The target was a bacterial 2Fe-2S ferredoxin.

Target sequence: MDALSTCIETLGLNKIQRHVFICADQTQPKCCDKATSLDAWAYLKRRLKELQLDIPTATNPAPIFRTKANCLRVCQQGPILVVYPDGVWYHSAVPQVIERIIQDHLIGNQIVQDYAFLVHPLSGLSAVAPPETSPPSDS

Starting nanobody, numbered sequentially along the chain: QVQLQESGGGLVQAGGSLRLSCKASGIDVSRTFNTWYRQAPGKERELVALISSSGFIYTVDSVKGRFTISRDNVQNTVYLEMNNLKPEDTAVYYCNAFDDSTDGDYWGQGTQVTVSS

The two are predicted to dock like this:
Amino acid sequence: MDALSTCIETLGLNKIQRHVFICADQTQPKCCDKATSLDAWAYLKRRLKELQLDIPTATNPAPIFRTKANCLRVCQQGPILVVYPDGVWYHSAVPQVIERIIQDHLIGNQIVQDYAFLVHPLSGLSAVAPPETSPPSDS
Amino acid sequence: QVQLQESGGGLVQAGGSLRLSCKASGIDVSRTFNTWYRQAPGKERELVALISSSGFIYTVDSVKGRFTISRDNVQNTVYLEMNNLKPEDTAVYYCNAFDDSTDGDYWGQGTQVTVSS
Repeated sequence: MDALSTCIETLGLNKIQRHVFICADQTQPKCCDKATSLDAWAYLKRRLKELQLDIPTATNPAPIFRTKANCLRVCQQGPILVVYPDGVWYHSAVPQVIERIIQDHLIGNQIVQDYAFLVHPLSGLSAVAPPETSPPSDS
Repeated sequence: QVQLQESGGGLVQAGGSLRLSCKASGIDVSRTFNTWYRQAPGKERELVALISSSGFIYTVDSVKGRFTISRDNVQNTVYLEMNNLKPEDTAVYYCNAFDDSTDGDYWGQGTQVTVSS
């Protein structure tokens, strides 16, 4: 319990405004070869760290999380990269494209149109509501 | 044991050239993400240039067109060719290798570059 609370605060899990997923390290590399996808993943991870975007800081309290996914179910024109909740899906996300995504989209809030093949924001969905407080009959 | 050894630094006049070398042992640079950083006294370390494991190169705007990173996978060495040097390029230059498969983050000891006006 305290260990998980420490993780939440240290990583800023309750402050995330964006989460980047990239298809990499597939056992069967259908979207692109494994070496290409791992290079893209390493680039994304390293550059977000260098820019201090992957941790909460005084000047940037909303970290950008990133996850390597073995499959994003789009099995062509990889590496495939998606930014949530923006819902922007990118093809051909090699390091050159990832640098543009970081600078233009993640920092500058402008979609990299040349490589975006779908824009479907995650908005308008109901959040899971906390349970309502019950009358004191549950005792 | 992973070791990175920088060499090639020194004193040079403005407009001059230097070539930095970073010899690696205990790690195969062909499978790593390699970066040159620099740090001037009293300033934060800053990225200069990088080369990904696939050979993609990124160079910061302040040195673009003047500095070139390269990697020789046979010699297991990373280079930084620095041309048209300026006094603001004066710094300690550090070689870094990052191995994503192990989260290994390895640093050299640095080499001083001093550009006189």

All structures and effects on binding described here came from computation rather than experiment.

## Design 1: D100E

Asp100, in the binder's CDR3, lay against target Ala42 and formed a salt bridge with Lys45. Lengthening it to glutamate left predicted binding essentially unchanged, and the starting nanobody remained the running best. Glu100 kept these contacts and added a hydrogen bond to target Trp41, apparently to little benefit.

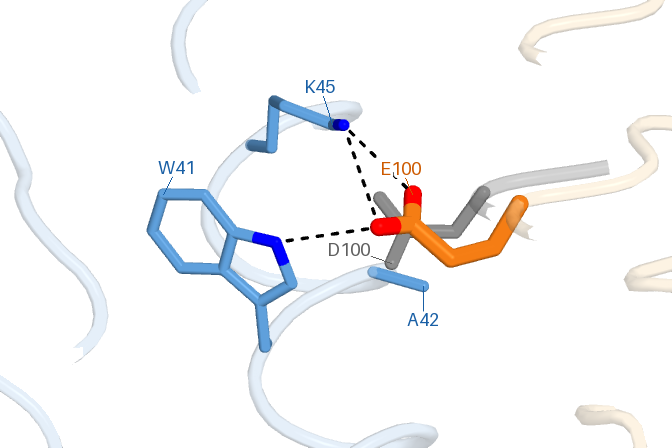
D100E beside Trp41, Ala42 and Lys45, with the old side chain in gray, the new one in orange and target residues in blue. Dashes in these pictures mark polar contacts in a single prediction; some don't hold up in repeat predictions, and the text doesn't count them.

## Design 2: F98W

Phe98 of CDR3 rested on target Lys45 and Arg46. Tryptophan was predicted to stabilize the complex, and F98W was carried forward. Trp98 lay against target Ala42 and Arg46, while binder Ser53 lost its backbone hydrogen bond to target Asp39 and binder Asp103 lost its salt bridge to target Lys45. The broader ring may have covered the helix well enough to outweigh those losses.

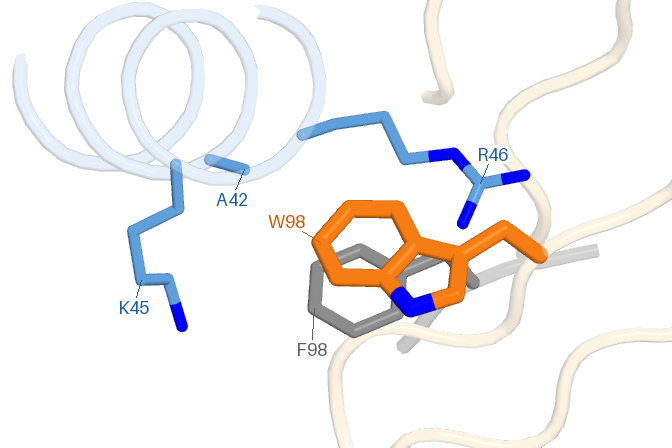
F98W with target Ala42, Lys45 and Arg46.

## Design 3: W98D

The binder's new Trp98, in contact with target Ala42 and Arg46, was replaced by aspartate. The modelled interaction became much weaker, so tryptophan stayed. Asp98 formed a salt bridge with target Arg46, and binder Ser53 and Ser54 gained hydrogen bonds to target Asp39. Since both aromatic residues fared better, this position probably needed a broad surface more than a complementary charge.

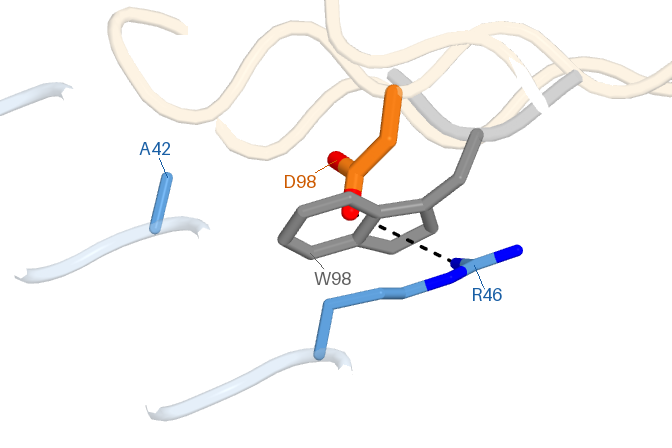
W98D with target Ala42 and Arg46.

## Design 4: S54T

Ser54 in CDR2 sat against target Asp39 and hydrogen-bonded to it. With threonine, predicted binding was reduced, and the mutation was dropped. Thr54 made the same contacts, but binder Phe56 lost touch with target Tyr43, while binder Leu47 reached target Arg47. The extra methyl group may have shifted how the loop was seated.

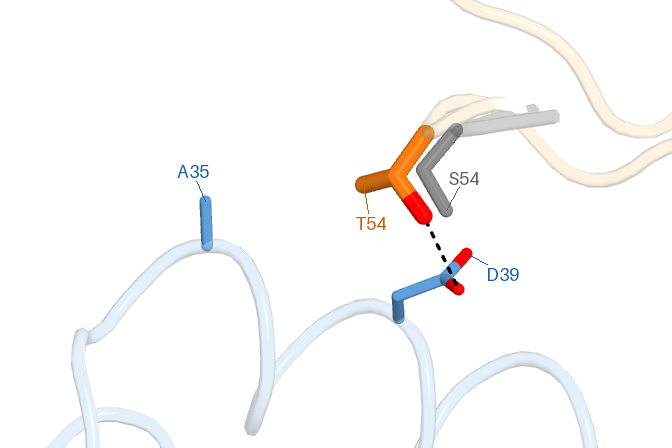
S54T with target Ala35 and Asp39.

## Design 5: D103Y

Asp103 of CDR3 had no persistent contact with the target in the running best. Tyrosine here was predicted to destabilize the complex and was not kept. Tyr103 found no stable partner either, so direct contacts did not explain the loss.

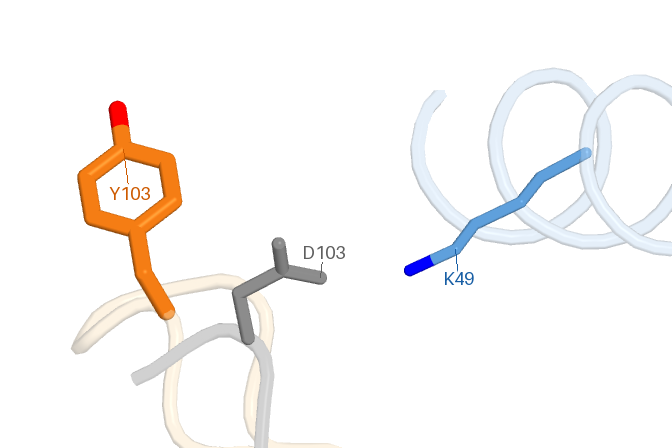
D103Y with target Lys49.

## Design 6: S52G + D105Q

Binder Ser52 hydrogen-bonded to target Asp39, and binder Asp105 formed a salt bridge with target Arg46. Changing them to glycine and glutamine sharply reduced predicted binding, and neither mutation was retained. The variant could not be placed reliably on the target, leaving its contacts unknown. Removing the hydroxyl and the charge plausibly loosened both CDR2 and CDR3, although the separate effects could not be resolved.

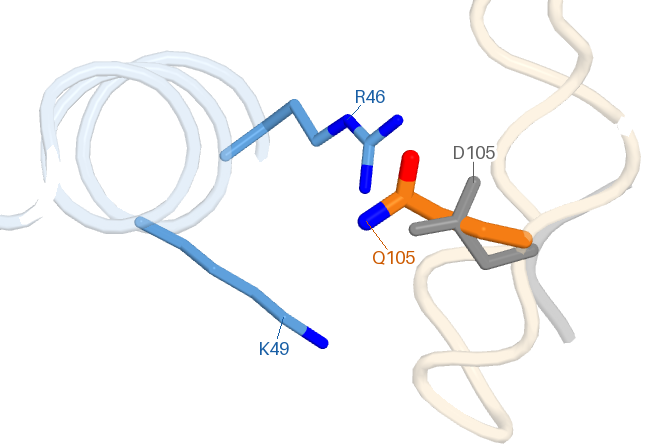
D105Q with target Arg46 and Lys49, the variant superimposed on the earlier design's pose.

## Design 7: L50I + F56W

In CDR2, Leu50 touched target Tyr43, and Phe56 lay across target Tyr43, Pro95 and Gln96. The double mutation weakened the modelled interaction, leaving the running best in place. Ile50 still met Tyr43, whereas Trp56 retained only Pro95 and Gln96. The larger ring may have fitted this surface less well, but the altered branching at position 50 could also have contributed.

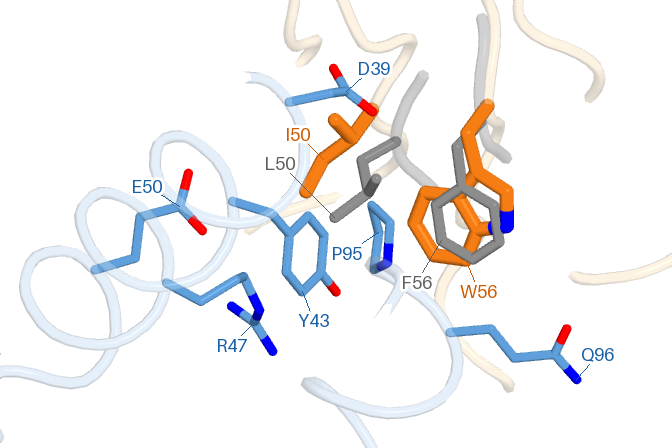
L50I + F56W with target Asp39, Tyr43, Arg47, Glu50, Pro95 and Gln96.

## Design 8: S52Y

Binder Ser52, a hydrogen-bond partner of target Asp39, was next changed on its own. Tyrosine was predicted to destabilize the complex severely and was discarded. Tyr52 pressed against target Asp39 and Tyr43 without the hydrogen bond. Binder Phe33 and Phe56 lost contact with Tyr43, as did binder Tyr58 with target Glu99, suggesting that the bulky ring crowded its neighbours off the target.

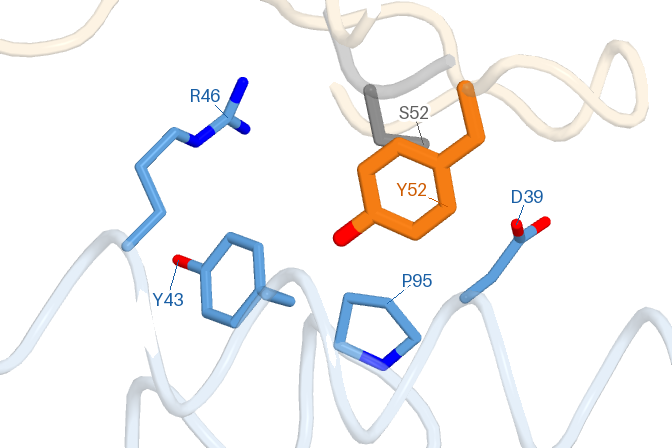
S52Y with target Asp39, Tyr43, Arg46 and Pro95.

## Design 9: F56V + Y58I

Binder Phe56 covered target Tyr43, Pro95 and Gln96, while binder Tyr58 leaned on target Glu99. Exchanging both rings for branched aliphatic side chains reduced predicted binding, and the pair was set aside. Val56 reached only Pro95, Ile58 took up Tyr43 and Gln96, and binder Leu47 met target Arg47. The new contacts may not have made up for the missing phenyl ring, though neither mutation was tested alone.

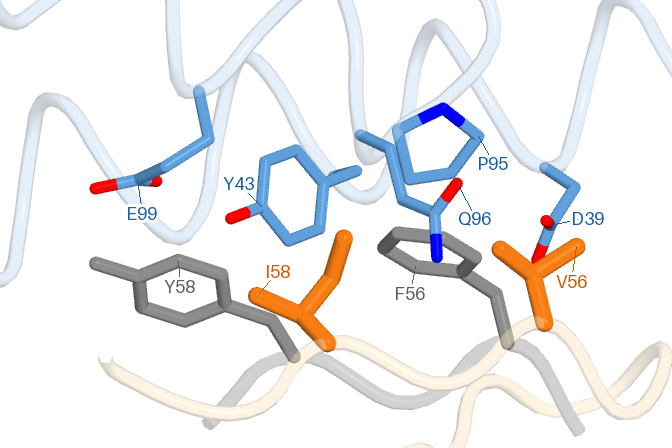
F56V + Y58I with target Asp39, Tyr43, Pro95, Gln96 and Glu99.

## Design 10: S53H + D100I

Binder Ser53 only grazed target Asp39, whereas binder Asp100 touched target Ala42 and paired with Lys45. With histidine and isoleucine in their places, the modelled interaction grew far weaker, and the running best stood. No dependable binding geometry emerged. Added bulk near target Asp39 or a nonpolar residue at binder position 100 might have been responsible, but there were no trustworthy contacts to distinguish them.

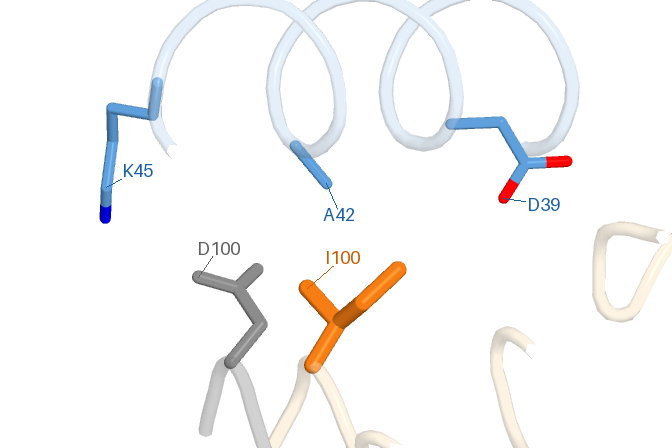
D100I with target Asp39, Ala42 and Lys45.

## Design 11: F33M + D100E

Phe33 of CDR1 lay against target Tyr43 and Arg46, and binder Asp100 still engaged target Ala42 and Lys45. Together the mutations improved predicted binding, and this design became the running best. Met33 kept the partners of the phenylalanine. Glu100 preserved the Ala42 contact and the salt bridge, and also lay along Lys45 and hydrogen-bonded to target Trp41. D100E had been neutral in the starting nanobody, which hinted at a role for the flexible methionine, but F33M was never isolated.

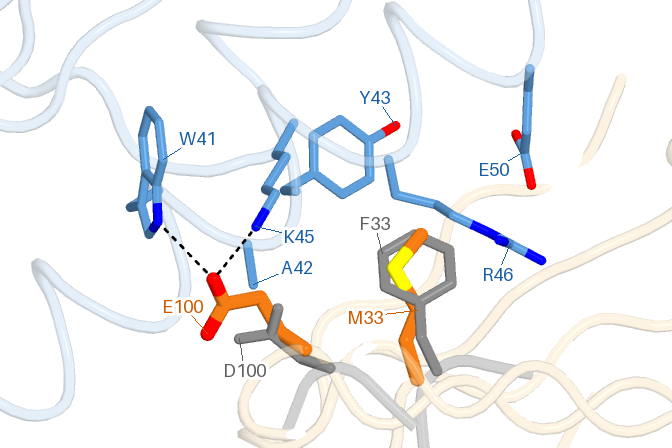
F33M + D100E with target Trp41, Ala42, Tyr43, Lys45, Arg46 and Glu50.

## Design 12: S52V + D105E

These mutations altered binder Ser52, hydrogen-bonded to target Asp39, and binder Asp105, paired with target Arg46. They were predicted to destabilize the complex and were not adopted. Glu105 maintained the salt bridge, while Val52 touched Asp39 without a hydrogen bond. Elsewhere, binder Met33 reached target Ala42, and binder Tyr37 and Ser54 gained hydrogen bonds to target Arg46 and Asp39, respectively. Loss of the serine hydroxyl was a plausible cause, shared by every substitution at position 52, though a cost from Glu105 could not be excluded.

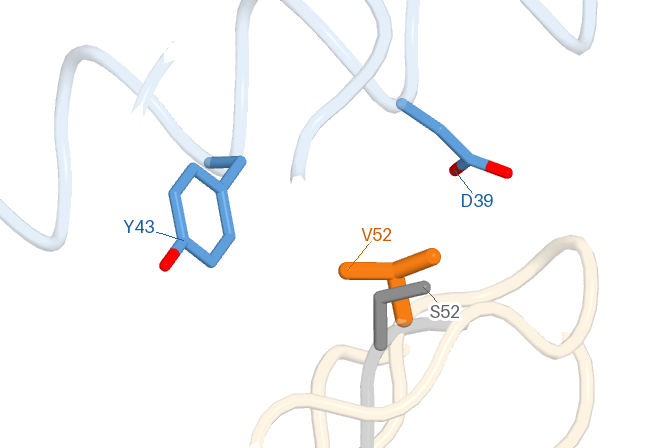
S52V with target Asp39 and Tyr43.

## Design 13: S53A + Y58V

In the running best, binder Ser53 now hydrogen-bonded to target Asp39, and binder Tyr58 touched only target Glu99. Shrinking both residues strengthened the modelled interaction, and both mutations were carried forward. Ala53 made only marginal contact with Asp39, but Val58 nestled among target Tyr43, Pro95, Gln96 and Glu99.

Binder Met33 traded target Arg46 for Ala42, binder Leu47 met target Arg47, and binder Phe56 released target Gln96. Close packing against Asp39 passed from binder Ser54 to Ser52. The smaller side chains may have let CDR2 settle more snugly, although the gain could be assigned only to the pair.

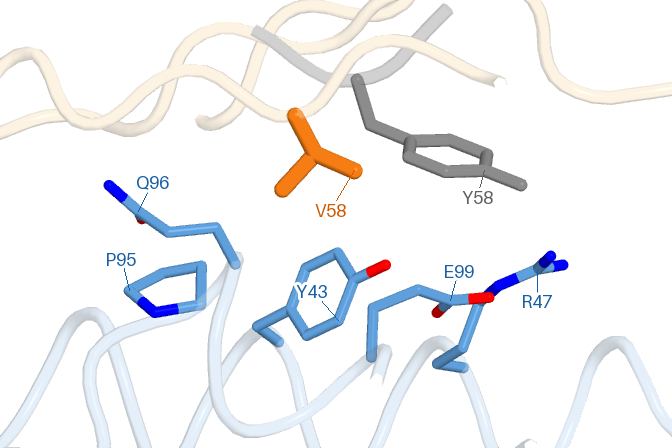
Y58V with target Tyr43, Arg47, Pro95, Gln96 and Glu99.

## Design 14: D28T

Asp28 of CDR1 made no lasting contact with the target. Predicted binding was about the same with threonine, and the running best was retained. Thr28 also stayed clear of the target, consistent with a position outside the interface.

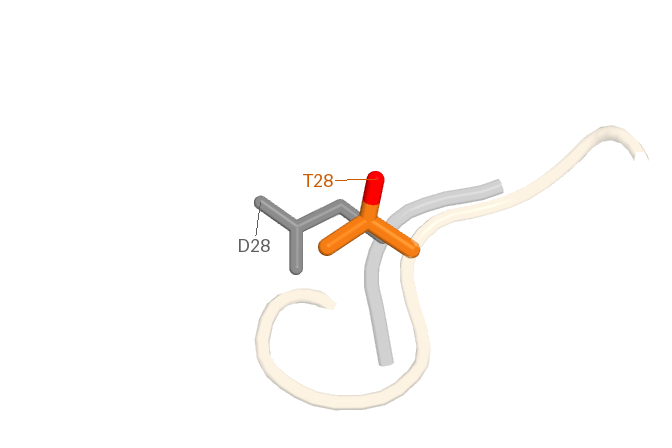
D28T, with no target residue near enough to be shown.

## Design 15: A53N

Binder Ala53 lay at the edge of contact with target Asp39. Asparagine made no appreciable difference to the modelled interaction, so alanine remained. Asn53 likewise only brushed Asp39, suggesting that its amide found no useful partner.

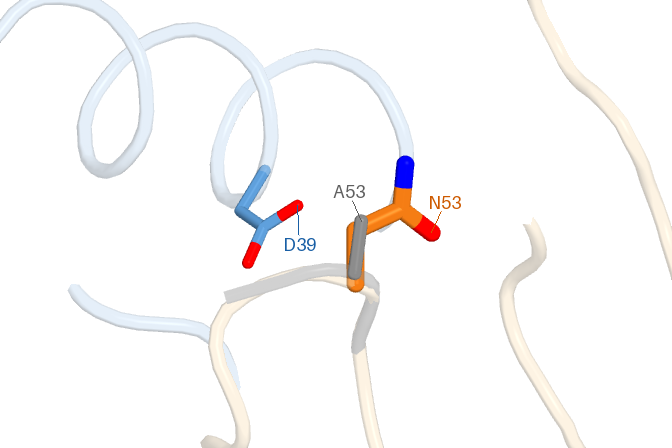
A53N with target Asp39.

## Design 16: N96R

Asn96 of CDR3 formed a hydrogen bond with target Arg46. Arginine greatly reduced predicted binding and was rejected. Arg96 gained a salt bridge to target Glu50, but it also lay against Arg46, bringing positive charges close together. That repulsion and the lost hydrogen bond probably outweighed the new ion pair.

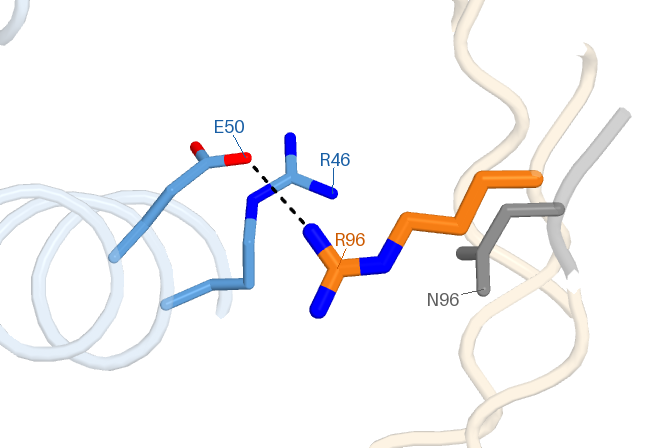
N96R with target Arg46 and Glu50.

## Design 17: E100R

Binder Glu100 rested on target Ala42 and Lys45 and formed a salt bridge with the lysine. Reversing its charge was predicted to stabilize the complex, and the mutation was kept. Arg100 lay along target Leu38 and Ala42 and formed a salt bridge with Asp39 instead. Because this helix offered partners of either charge, the long side chain could apparently exchange one ion pair for another while gaining nonpolar contact.

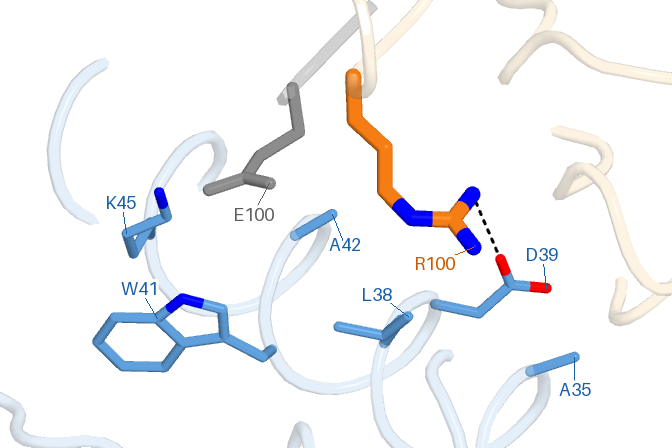
E100R with target Ala35, Leu38, Asp39, Trp41, Ala42 and Lys45.

## The final design and the target's preferences

Design 17 was the best overall, differing from the start by F33M + S53A + Y58V + F98W + D100R. Its predicted binding was greatly improved over that of the starting nanobody, and its interface was modelled with confidence.

Final sequence: QVQLQESGGGLVQAGGSLRLSCKASGIDVSRTMNTWYRQAPGKERELVALISASGFIVTVDSVKGRFTISRDNVQNTVYLEMNNLKPEDTAVYYCNAWDRSTDGDYWGQGTQVTVSS

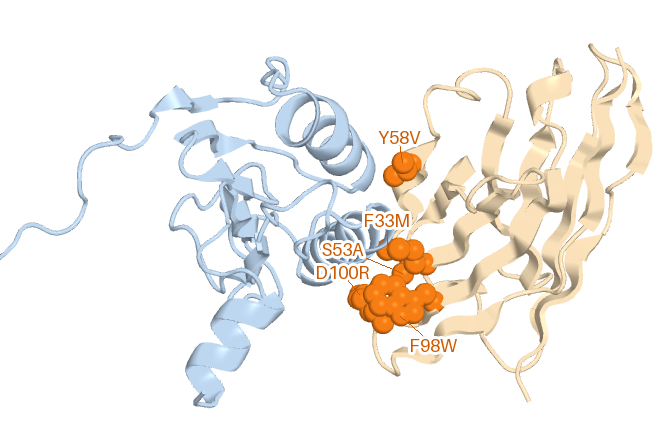
The final complex, with the target in pale blue, the binder in pale orange and side chains that differ from the start as orange spheres.

The predictions favored a binder that covered the target's helical face at Ala42, Tyr43 and Arg46 while satisfying the charges around it. In CDR3, this meant a large aromatic residue at position 98, preferably tryptophan, and arginine at 100 to reach target Leu38 and Asp39. The binder's neutral Asn96 and acidic Asp105 held target Arg46, and its framework Tyr37 hydrogen-bonded to target Glu50.

In CDR2, the models preferred small serines at 52 and 54 as hydrogen-bond partners for target Asp39. Binder Met33, Leu50 and the compact Val58 supplied nonpolar contact around target Tyr43, although Met33 and Val58 each arrived with another mutation. Binder Phe56 finished against target Thr36, Val94 and Pro95, and double mutants that enlarged or shrank it fared worse. Binder positions 28 and 53 tolerated modest substitutions.

The predictions argued against adding bulk at binder position 52 or 54, giving up the Ser52 hydrogen bond, trading the ring at 98 for an acid, introducing tyrosine at 103, or placing a positive charge at 96 beside target Arg46. A new salt bridge was favored only where the surrounding packing and charges also suited it.